# Designing a minibinder against a DUF3805 domain

The target is a DUF3805 domain-containing protein from Neorhodopirellula pilleata, possibly a single domain of it. Its binding site combines β-strands, an adjacent helix and surrounding loops, with hydrophobic side chains bordered by charged ones.

Target sequence: MDFRDFKLTVPFYWDDVTADLAGDEVPITLARPDGVGALQFSIMLYRSGQTPNPSPDDLLTMISGFARDTDLGEVTQTETEFGPPVLAAGTCYTDGDYVRIWVVSDGMNFAFVTYTCASDHGTGEVRDCEQIVRSLVFT

Starting minibinder, 71 residues: MKKSSKEAIEERAEGRLEKKIIEKNGDPESVKERLIKKFGPEKVSSEKKDIEFSDGSLFGLVALLELLELL

The two are predicted to dock like this:
Amino acid sequence: MDFRDFKLTVPFYWDDVTADLAGDEVPITLARPDGVGALQFSIMLYRSGQTPNPSPDDLLTMISGFARDTDLGEVTQTETEFGPPVLAAGTCYTDGDYVRIWVVSDGMNFAFVTYTCASDHGTGEVRDCEQIVRSLVFT
Amino acid sequence: MKKSSKEAIEERAEGRLEKKIIEKNGDPESVKERLIKKFGPEKVSSEKKDIEFSDGSLFGLVALLELLELL
Repeated sequence: MDFRDFKLTVPFYWDDVTADLAGDEVPITLARPDGVGALQFSIMLYRSGQTPNPSPDDLLTMISGFARDTDLGEVTQTETEFGPPVLAAGTCYTDGDYVRIWVVSDGMNFAFVTYTCASDHGTGEVRDCEQIVRSLVFT
Repeated sequence: MKKSSKEAIEERAEGRLEKKIIEKNGDPESVKERLIKKFGPEKVSSEKKDIEFSDGSLFGLVALLELLELL
């Protein structure tokens, strides 16, 4: 799947469902028609100034700050990868929901990615999400 | 999926969680106003800046705030 600023390798049973969401400025959203959650992408392209060149721990700090600012609770199941691309991930369980968060960077650009589902549906789709997120290439 | 696929997608998406967050942080426009006050308009404007940003979702805007604090 090719988007304006990035590409993904997505299994054929996941669809781009962005048009099914209400609103004008919604994140790119992938979901299985027969699934239980949604995978959503927000892209931040750094255009000027000093190149960010984040470490994996910098990205994990972004996830922790996000969870604090949105009151998602404790961040668990953390991962970091040096890359390229650089990646951090973490999981929050909040008020009956499962939330997994990734931040991916090529040194200049950032993708903030969430997978959300109701916690009682299980997390069987997360394996696909891990593969999709790691396939991301900025263009 | 049947005729309720749009409702099912909205229930699966982050928008359900965002309603709770709006009660704490305000709607996306209010978050954007806080970003402008904190970092200046040139760093926050999606059209002309240090960072081009893809959407106006609450989660996306909070993520942008965390990035600006990192930088």

All structures and binding effects here are predicted by computation, not measured in a laboratory. Each step mutates the parent sequence, meaning the best design so far, and only an improved variant replaces it.

## Step 1: p.Glu66Phe

With p.Glu66Phe, affinity for the target will probably decrease. Binder Glu66, in the last helix, lies against target Met62, Gly65 and Phe66 and forms a salt bridge with Arg68. Phenylalanine cannot pair with that charge, and the variant has no reliably modelled position on the target.

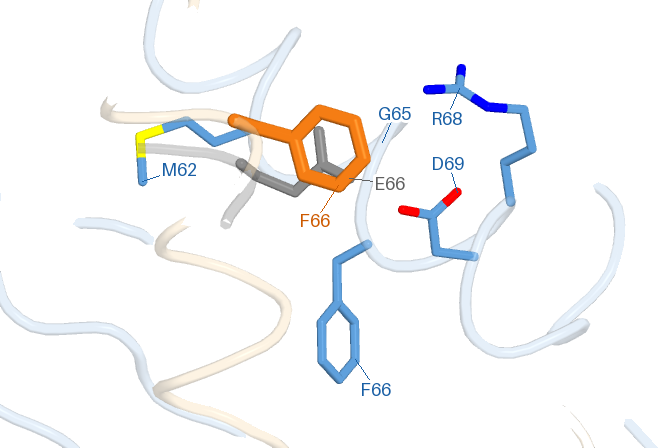
The p.Glu66Phe site near target Met62, Phe66 and Arg68, with the old side chain gray, the new one orange and target residues blue. Dashes in these pictures mark polar contacts in a single prediction; some don't hold up in repeat predictions, and the text doesn't count them.

## Step 2: p.Glu66Gln

With p.Glu66Gln applied, predicted binding is maintained. Glutamine keeps the packing and hydrogen-bonds to target Asp69 and the Gly65 backbone. These bonds, with relief from repulsion by Asp69, may offset the lost salt bridge. The parent sequence stays.

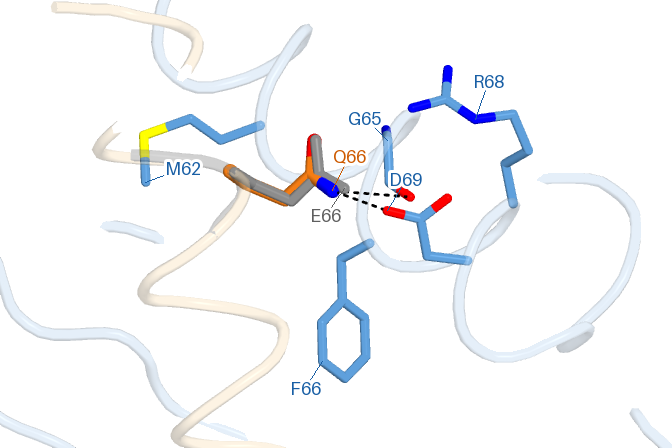
The p.Glu66Gln site with target Gly65, Arg68 and Asp69.

## Step 3: p.Glu10Lys and p.Phe53Tyr

Once p.Glu10Lys and p.Phe53Tyr are introduced, binding is expected to stay level with the parent sequence. In the binder's first helix, Lys10 rests against target Leu21 and Ala22, which glutamate only grazes. On the binder's strand, the more polar Tyr53 loosens phenylalanine's contact with target Met44. The effects may cancel, and neither mutation is kept.

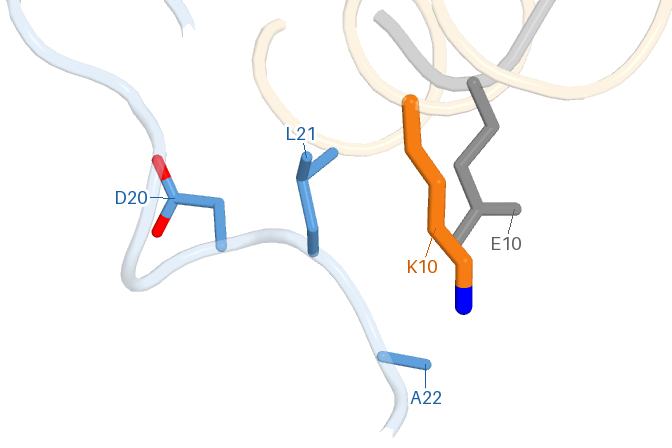
The p.Glu10Lys site with target Asp20, Leu21 and Ala22.

## Step 4: p.Glu52Asp and p.Glu66Gln

The variant carrying p.Glu52Asp and p.Glu66Gln is predicted to associate about as readily as the parent sequence, which stays. Though shorter, binder Asp52 preserves the backbone pairing with target Leu45 and the salt bridge with Arg47, so either acid seems suitable. Binder Gln66 repeats its earlier hydrogen bonds.

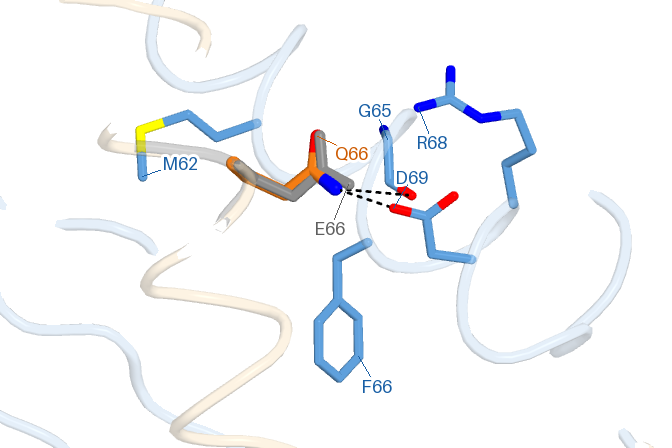
The p.Glu66Gln site with target Met62, Gly65 and Asp69.

## Step 5: p.Asp55Glu and p.Leu64Ile

With p.Asp55Glu and p.Leu64Ile, computed binding comes out far weaker. In the parent sequence, loop residue Asp55 touches target Pro27 and hydrogen-bonds to Ser42, while helical Leu64 meets target Met44. The variant's placement is uncertain. Either the longer acid or the β-branched isoleucine could disturb a close fit.

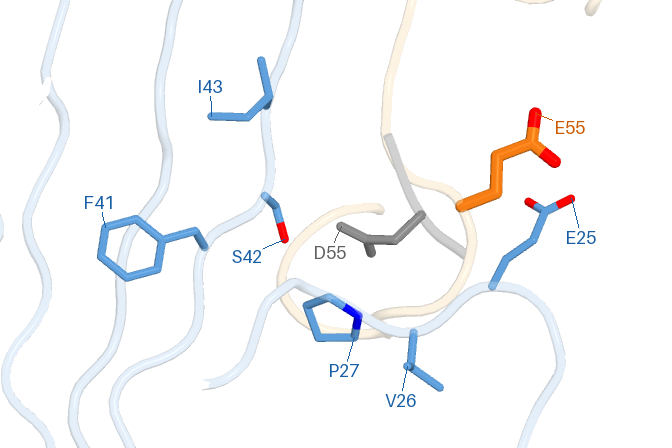
The p.Asp55Glu site with target Pro27 and Ser42.

## Step 6: p.Ile51Leu and p.Leu67Ser

Given p.Ile51Leu and p.Leu67Ser, affinity will probably fall sharply. Binder Ile51 covers target Met44 and Tyr46, and binder Leu67 contacts target Met44, Met62 and Phe110. No dependable arrangement emerges for the variant. Small, polar serine plausibly leaves this hydrophobic patch unfilled, though the reshaping at position 51 may also matter.

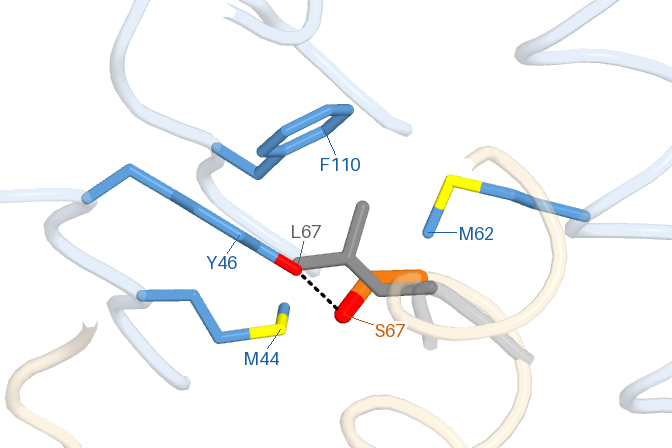
The p.Leu67Ser site with target Met44, Met62 and Phe110.

## Step 7: p.Leu17Lys and p.Glu66Ile

With p.Leu17Lys and p.Glu66Ile applied, predicted binding is greatly reduced. Leu17, in the binder's second helix, lies against target Asp97, but the modelled complex is too uncertain to show whether lysine pairs with that acid. Isoleucine at binder position 66 removes a polar group, as phenylalanine does, and may share the blame.

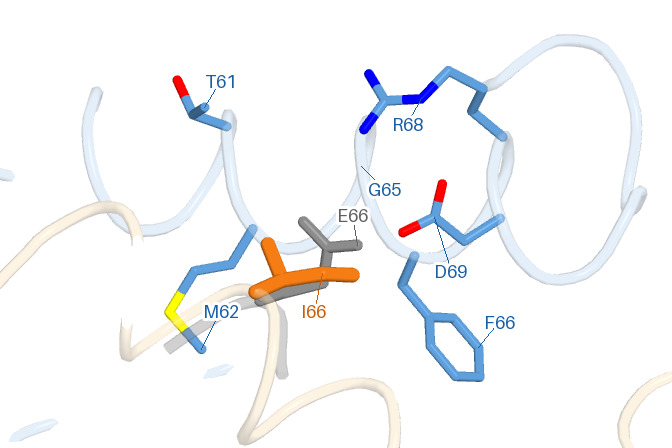
The p.Glu66Ile site with target Phe66, Arg68 and Asp69.

## Step 8: p.Asp50Ile and p.Asp55Glu

Once p.Asp50Ile and p.Asp55Glu are combined, binding is expected to decrease. Binder Asp50, just before the strand, pairs with target Arg47 through backbone atoms, which isoleucine also has. The variant cannot be placed with confidence. Its shared mutation with step 5 casts suspicion on binder Glu55 without isolating it.

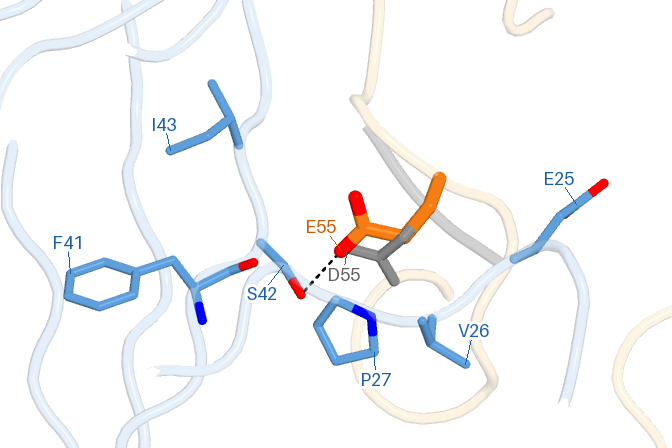
The p.Asp55Glu site with target Pro27, Ser42 and Ile43.

## Step 9: p.Lys24Ile

The p.Lys24Ile variant is predicted to associate far less readily than the parent sequence. Lys24, in the binder's second helix, lies against target Asp71 and forms a salt bridge with it. Isoleucine has neither the reach nor the charge, which may explain why no well-defined complex results.

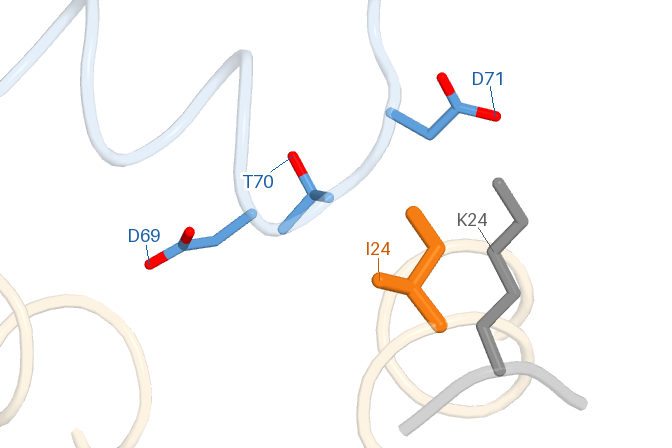
The p.Lys24Ile site with target Asp69, Thr70 and Asp71.

## Step 10: p.Asp50Ile and p.Phe53Leu

With p.Asp50Ile and p.Phe53Leu, computed binding comes out stronger. Binder Ile50 keeps the backbone pairing with target Arg47 and extends it to Ser48, while binder Leu53 preserves the contact with target Met44. Binder Lys48 and Lys49 also engage target Ser48 and Arg47, respectively. Longer backbone pairing may explain the gain, though neither mutation can claim it alone. This variant becomes the parent sequence.

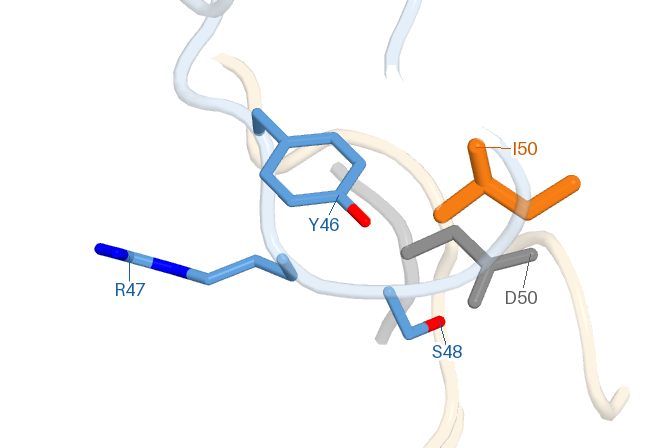
The p.Asp50Ile site with target Tyr46, Arg47 and Ser48.

## Step 11: p.Glu14Leu and p.Ala63Val

Given p.Glu14Leu and p.Ala63Val, affinity will probably decrease. Leu14, in the binder's second helix, adds contacts with target Leu21 and Val26 but loses the backbone hydrogen bond to Gln40. Binder Val63 adds target Phe66 to alanine's partners, Met44 and Phe112. The extra bulk may displace neighbors, since binder Leu17 leaves target Asp97 and binder Val62 leaves target Thr70.

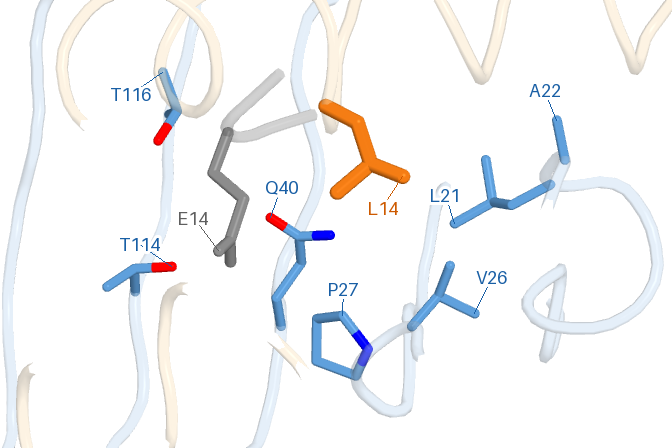
The p.Glu14Leu site with target Leu21, Val26 and Gln40.

## Step 12: p.Arg12His and p.Glu52Met

With p.Arg12His and p.Glu52Met applied, predicted binding is greatly reduced. Binder loop residue Arg12 hydrogen-bonds to the backbone of target Arg32 and Gly37, whereas the shorter histidine only brushes Asp97 and Ala118. Binder Met52 retains the strand pairing but cannot form a salt bridge with target Arg47. Either loss could matter.

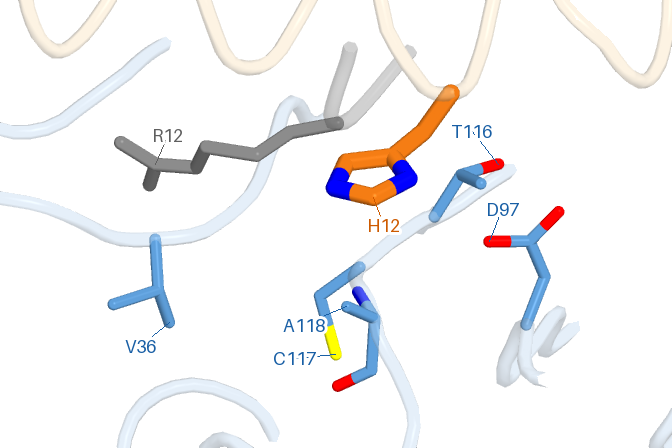
The p.Arg12His site with target Val36, Asp97 and Ala118, the old binder laid onto the new pose.

## Step 13: p.Ile51Ser and p.Leu53Met

Once p.Ile51Ser and p.Leu53Met are introduced, binding is expected to decrease. Binder Ser51 gives up isoleucine's contacts with target Met44, Leu45 and Tyr46. Binder Met53 leaves target Met44 and only skims Ile43 and Leu45. Backbone pairing apparently benefits from hydrophobic support alongside it.

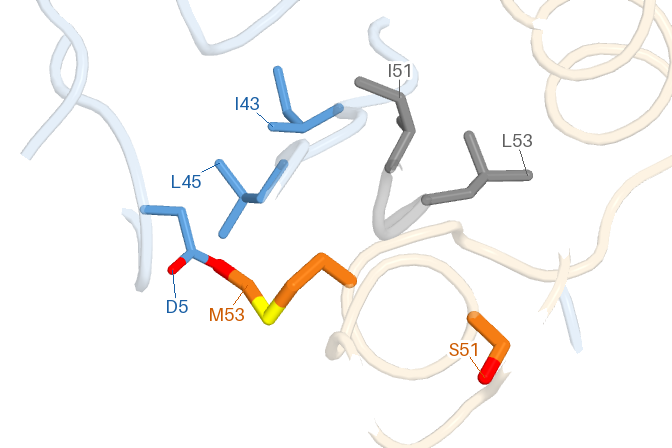
The p.Leu53Met and p.Ile51Ser sites with target Asp5, Ile43 and Leu45, the old binder laid onto the new pose.

## Step 14: p.Ser54Gly and p.Leu65Lys

The variant carrying p.Ser54Gly and p.Leu65Lys is predicted to associate less readily than the parent sequence. Binder Gly54 keeps the backbone pairing with target Ile43 but loses serine's side-chain hydrogen bond and packing there. Binder Lys65 forms a salt bridge with target Asp69, which leucine hardly reaches, but approaches the positive Arg68. Repulsion or a more flexible loop may outweigh the new bridge.

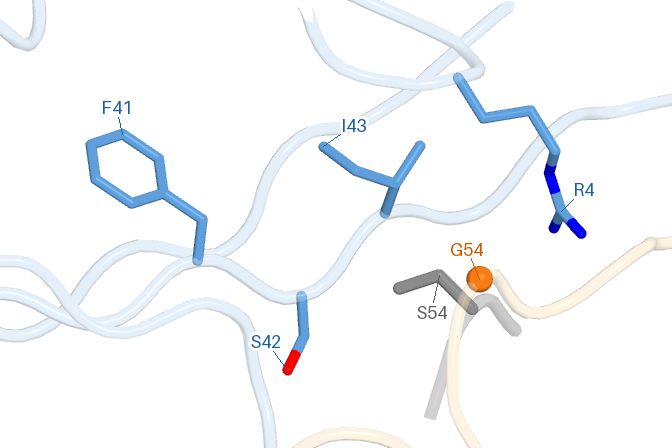
The p.Ser54Gly site with target Ser42 and Ile43.

## Step 15: p.Lys6Asn and p.Ser57Tyr

With p.Lys6Asn and p.Ser57Tyr, computed binding comes out weaker. Binder Asn6 still touches target Asp20, and binder loop residue Tyr57 adds target Val26 to serine's contact with Pro27. These local contacts do not explain the decline, although binder Lys48 and Lys49 lose their hold on target Ser48 and Arg47.

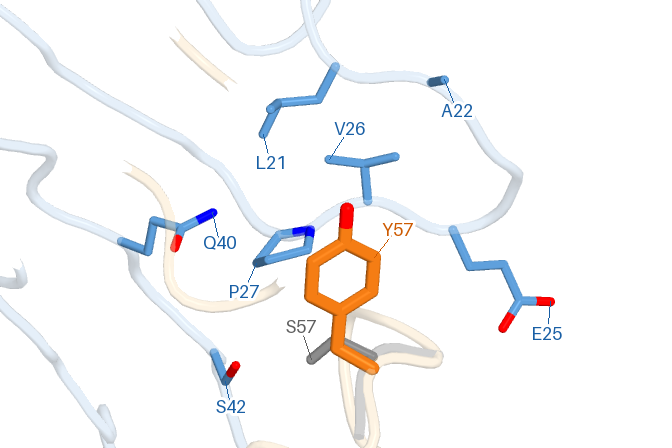
The p.Ser57Tyr site with target Val26 and Pro27.

## Step 16: p.Gly56Lys and p.Leu67Trp

Given p.Gly56Lys and p.Leu67Trp, affinity will probably fall sharply. Binder Lys56 loses glycine's backbone pairing with target Glu25, perhaps because the loop needs glycine's conformational freedom. Binder Trp67 keeps target Met62 and Phe110 and reaches Pro52 and Pro54, but abandons Met44, suggesting a poor fit for the large ring.

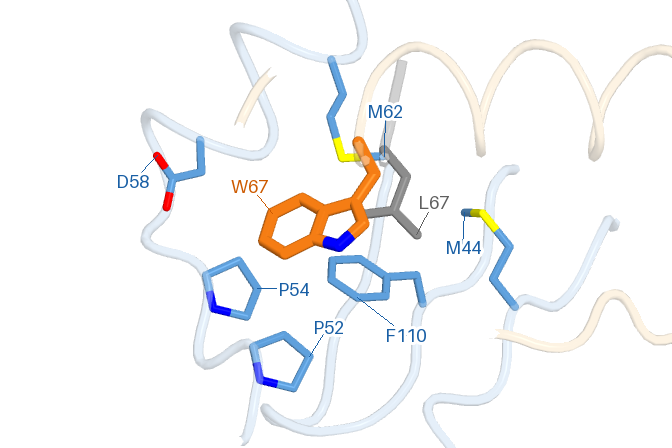
The p.Leu67Trp site with target Met44, Pro52, Met62 and Phe110.

## Step 17: p.Glu66Trp and p.Leu67Trp

With p.Glu66Trp and p.Leu67Trp applied, predicted binding is reduced. Binder Trp66 hydrogen-bonds to target Gly65 and Asp69 but forfeits the Arg68 salt bridge, and binder Trp67 again misses target Met44. The binder's backbone bonds to target Ser48 also disappear, so the rings may shift the wider interface.

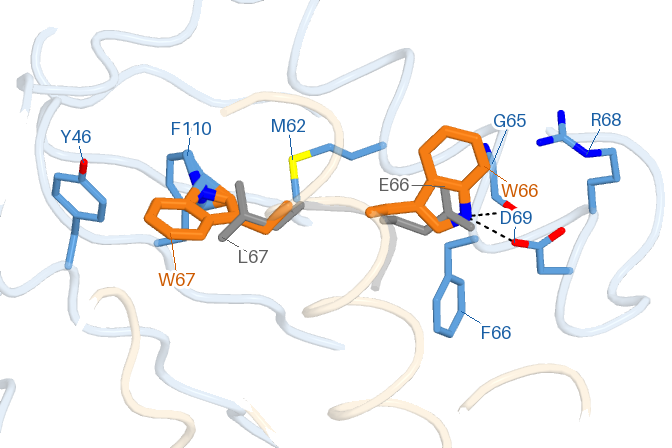
The p.Glu66Trp and p.Leu67Trp sites with target Met62, Arg68, Asp69 and Phe110.

## Step 18: p.Ile9Leu and p.Glu18Tyr

Once p.Ile9Leu and p.Glu18Tyr are introduced, binding is expected to increase. Ile9, in the binder's first helix, touches target Val17 and Leu21, yet neither Leu9 nor position 18, before or after mutation, holds a lasting target contact. Elsewhere, binder Ala13 gains target Cys117, binder Ser57 gains target Glu25 and Val26, and binder Arg12 releases target Arg32. The benefit may be indirect, but its cause is unclear. This variant becomes the parent sequence.

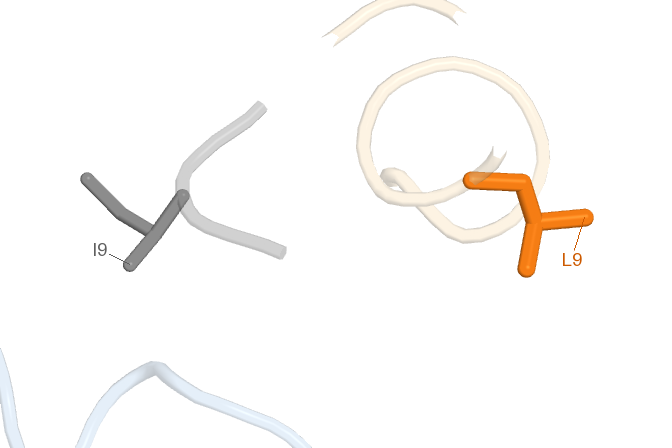
The p.Ile9Leu site, the old binder laid onto the new pose, with no target residue close enough to draw.

## Step 19: p.Phe59Met

The p.Phe59Met variant is predicted to associate more readily than the parent sequence. In the binder's last helix, Phe59 touches only target Thr114, whereas methionine also reaches Pro27, Gln40, Phe66 and Phe112. Its flexible chain probably fits between the target's strands and helix better than a rigid ring. The mutation is kept.

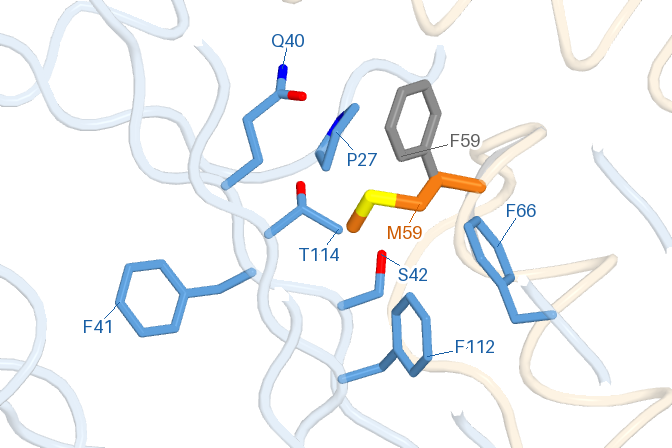
The p.Phe59Met site with target Pro27, Gln40, Phe66, Phe112 and Thr114.

## The resulting design

The best design carries p.Ile9Leu, p.Glu18Tyr, p.Asp50Ile, p.Phe53Leu and p.Phe59Met. Its predicted binding is far stronger than that of the starting design, and its interface is modelled with confidence.

Final sequence: MKKSSKEALEERAEGRLYKKIIEKNGDPESVKERLIKKFGPEKVSSEKKIIELSDGSLMGLVALLELLELL

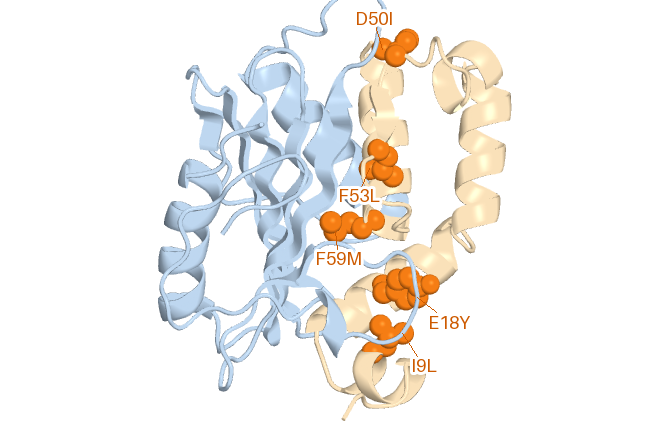
The whole final complex, with the target pale blue, the binder pale orange and side chains differing from the start as orange spheres.

## What this target wants from a binder

The predictions favor a binder whose residues 50 to 54 pair backbone to backbone with target Ile43, Leu45, Arg47 and Ser48. Along this stretch, they favor hydrophobic Ile51, an acid at position 52 facing target Arg47, and serine at position 54.

In the last helix, they favor flexible Met59, small Ala63 and medium-sized Leu64 and Leu67, which together cover target Met44, Met62, Phe66, Phe110 and Phe112. At the polar rim, binder position 66 suits glutamate or glutamine. The second helix uses Arg16, Lys20 and Lys24 to meet the target's acidic edge around Asp97, Asp95 and Asp69.

The clearest substitutions to avoid are isoleucine at binder position 24 and phenylalanine at 66, each unfavorable alone. Paired mutations also caution against serine at 51 or 67, tryptophan at 67, and longer side chains at loop positions 55 to 57. Added contacts do not by themselves improve predicted binding, so each mutation needs weighing against what it displaces elsewhere.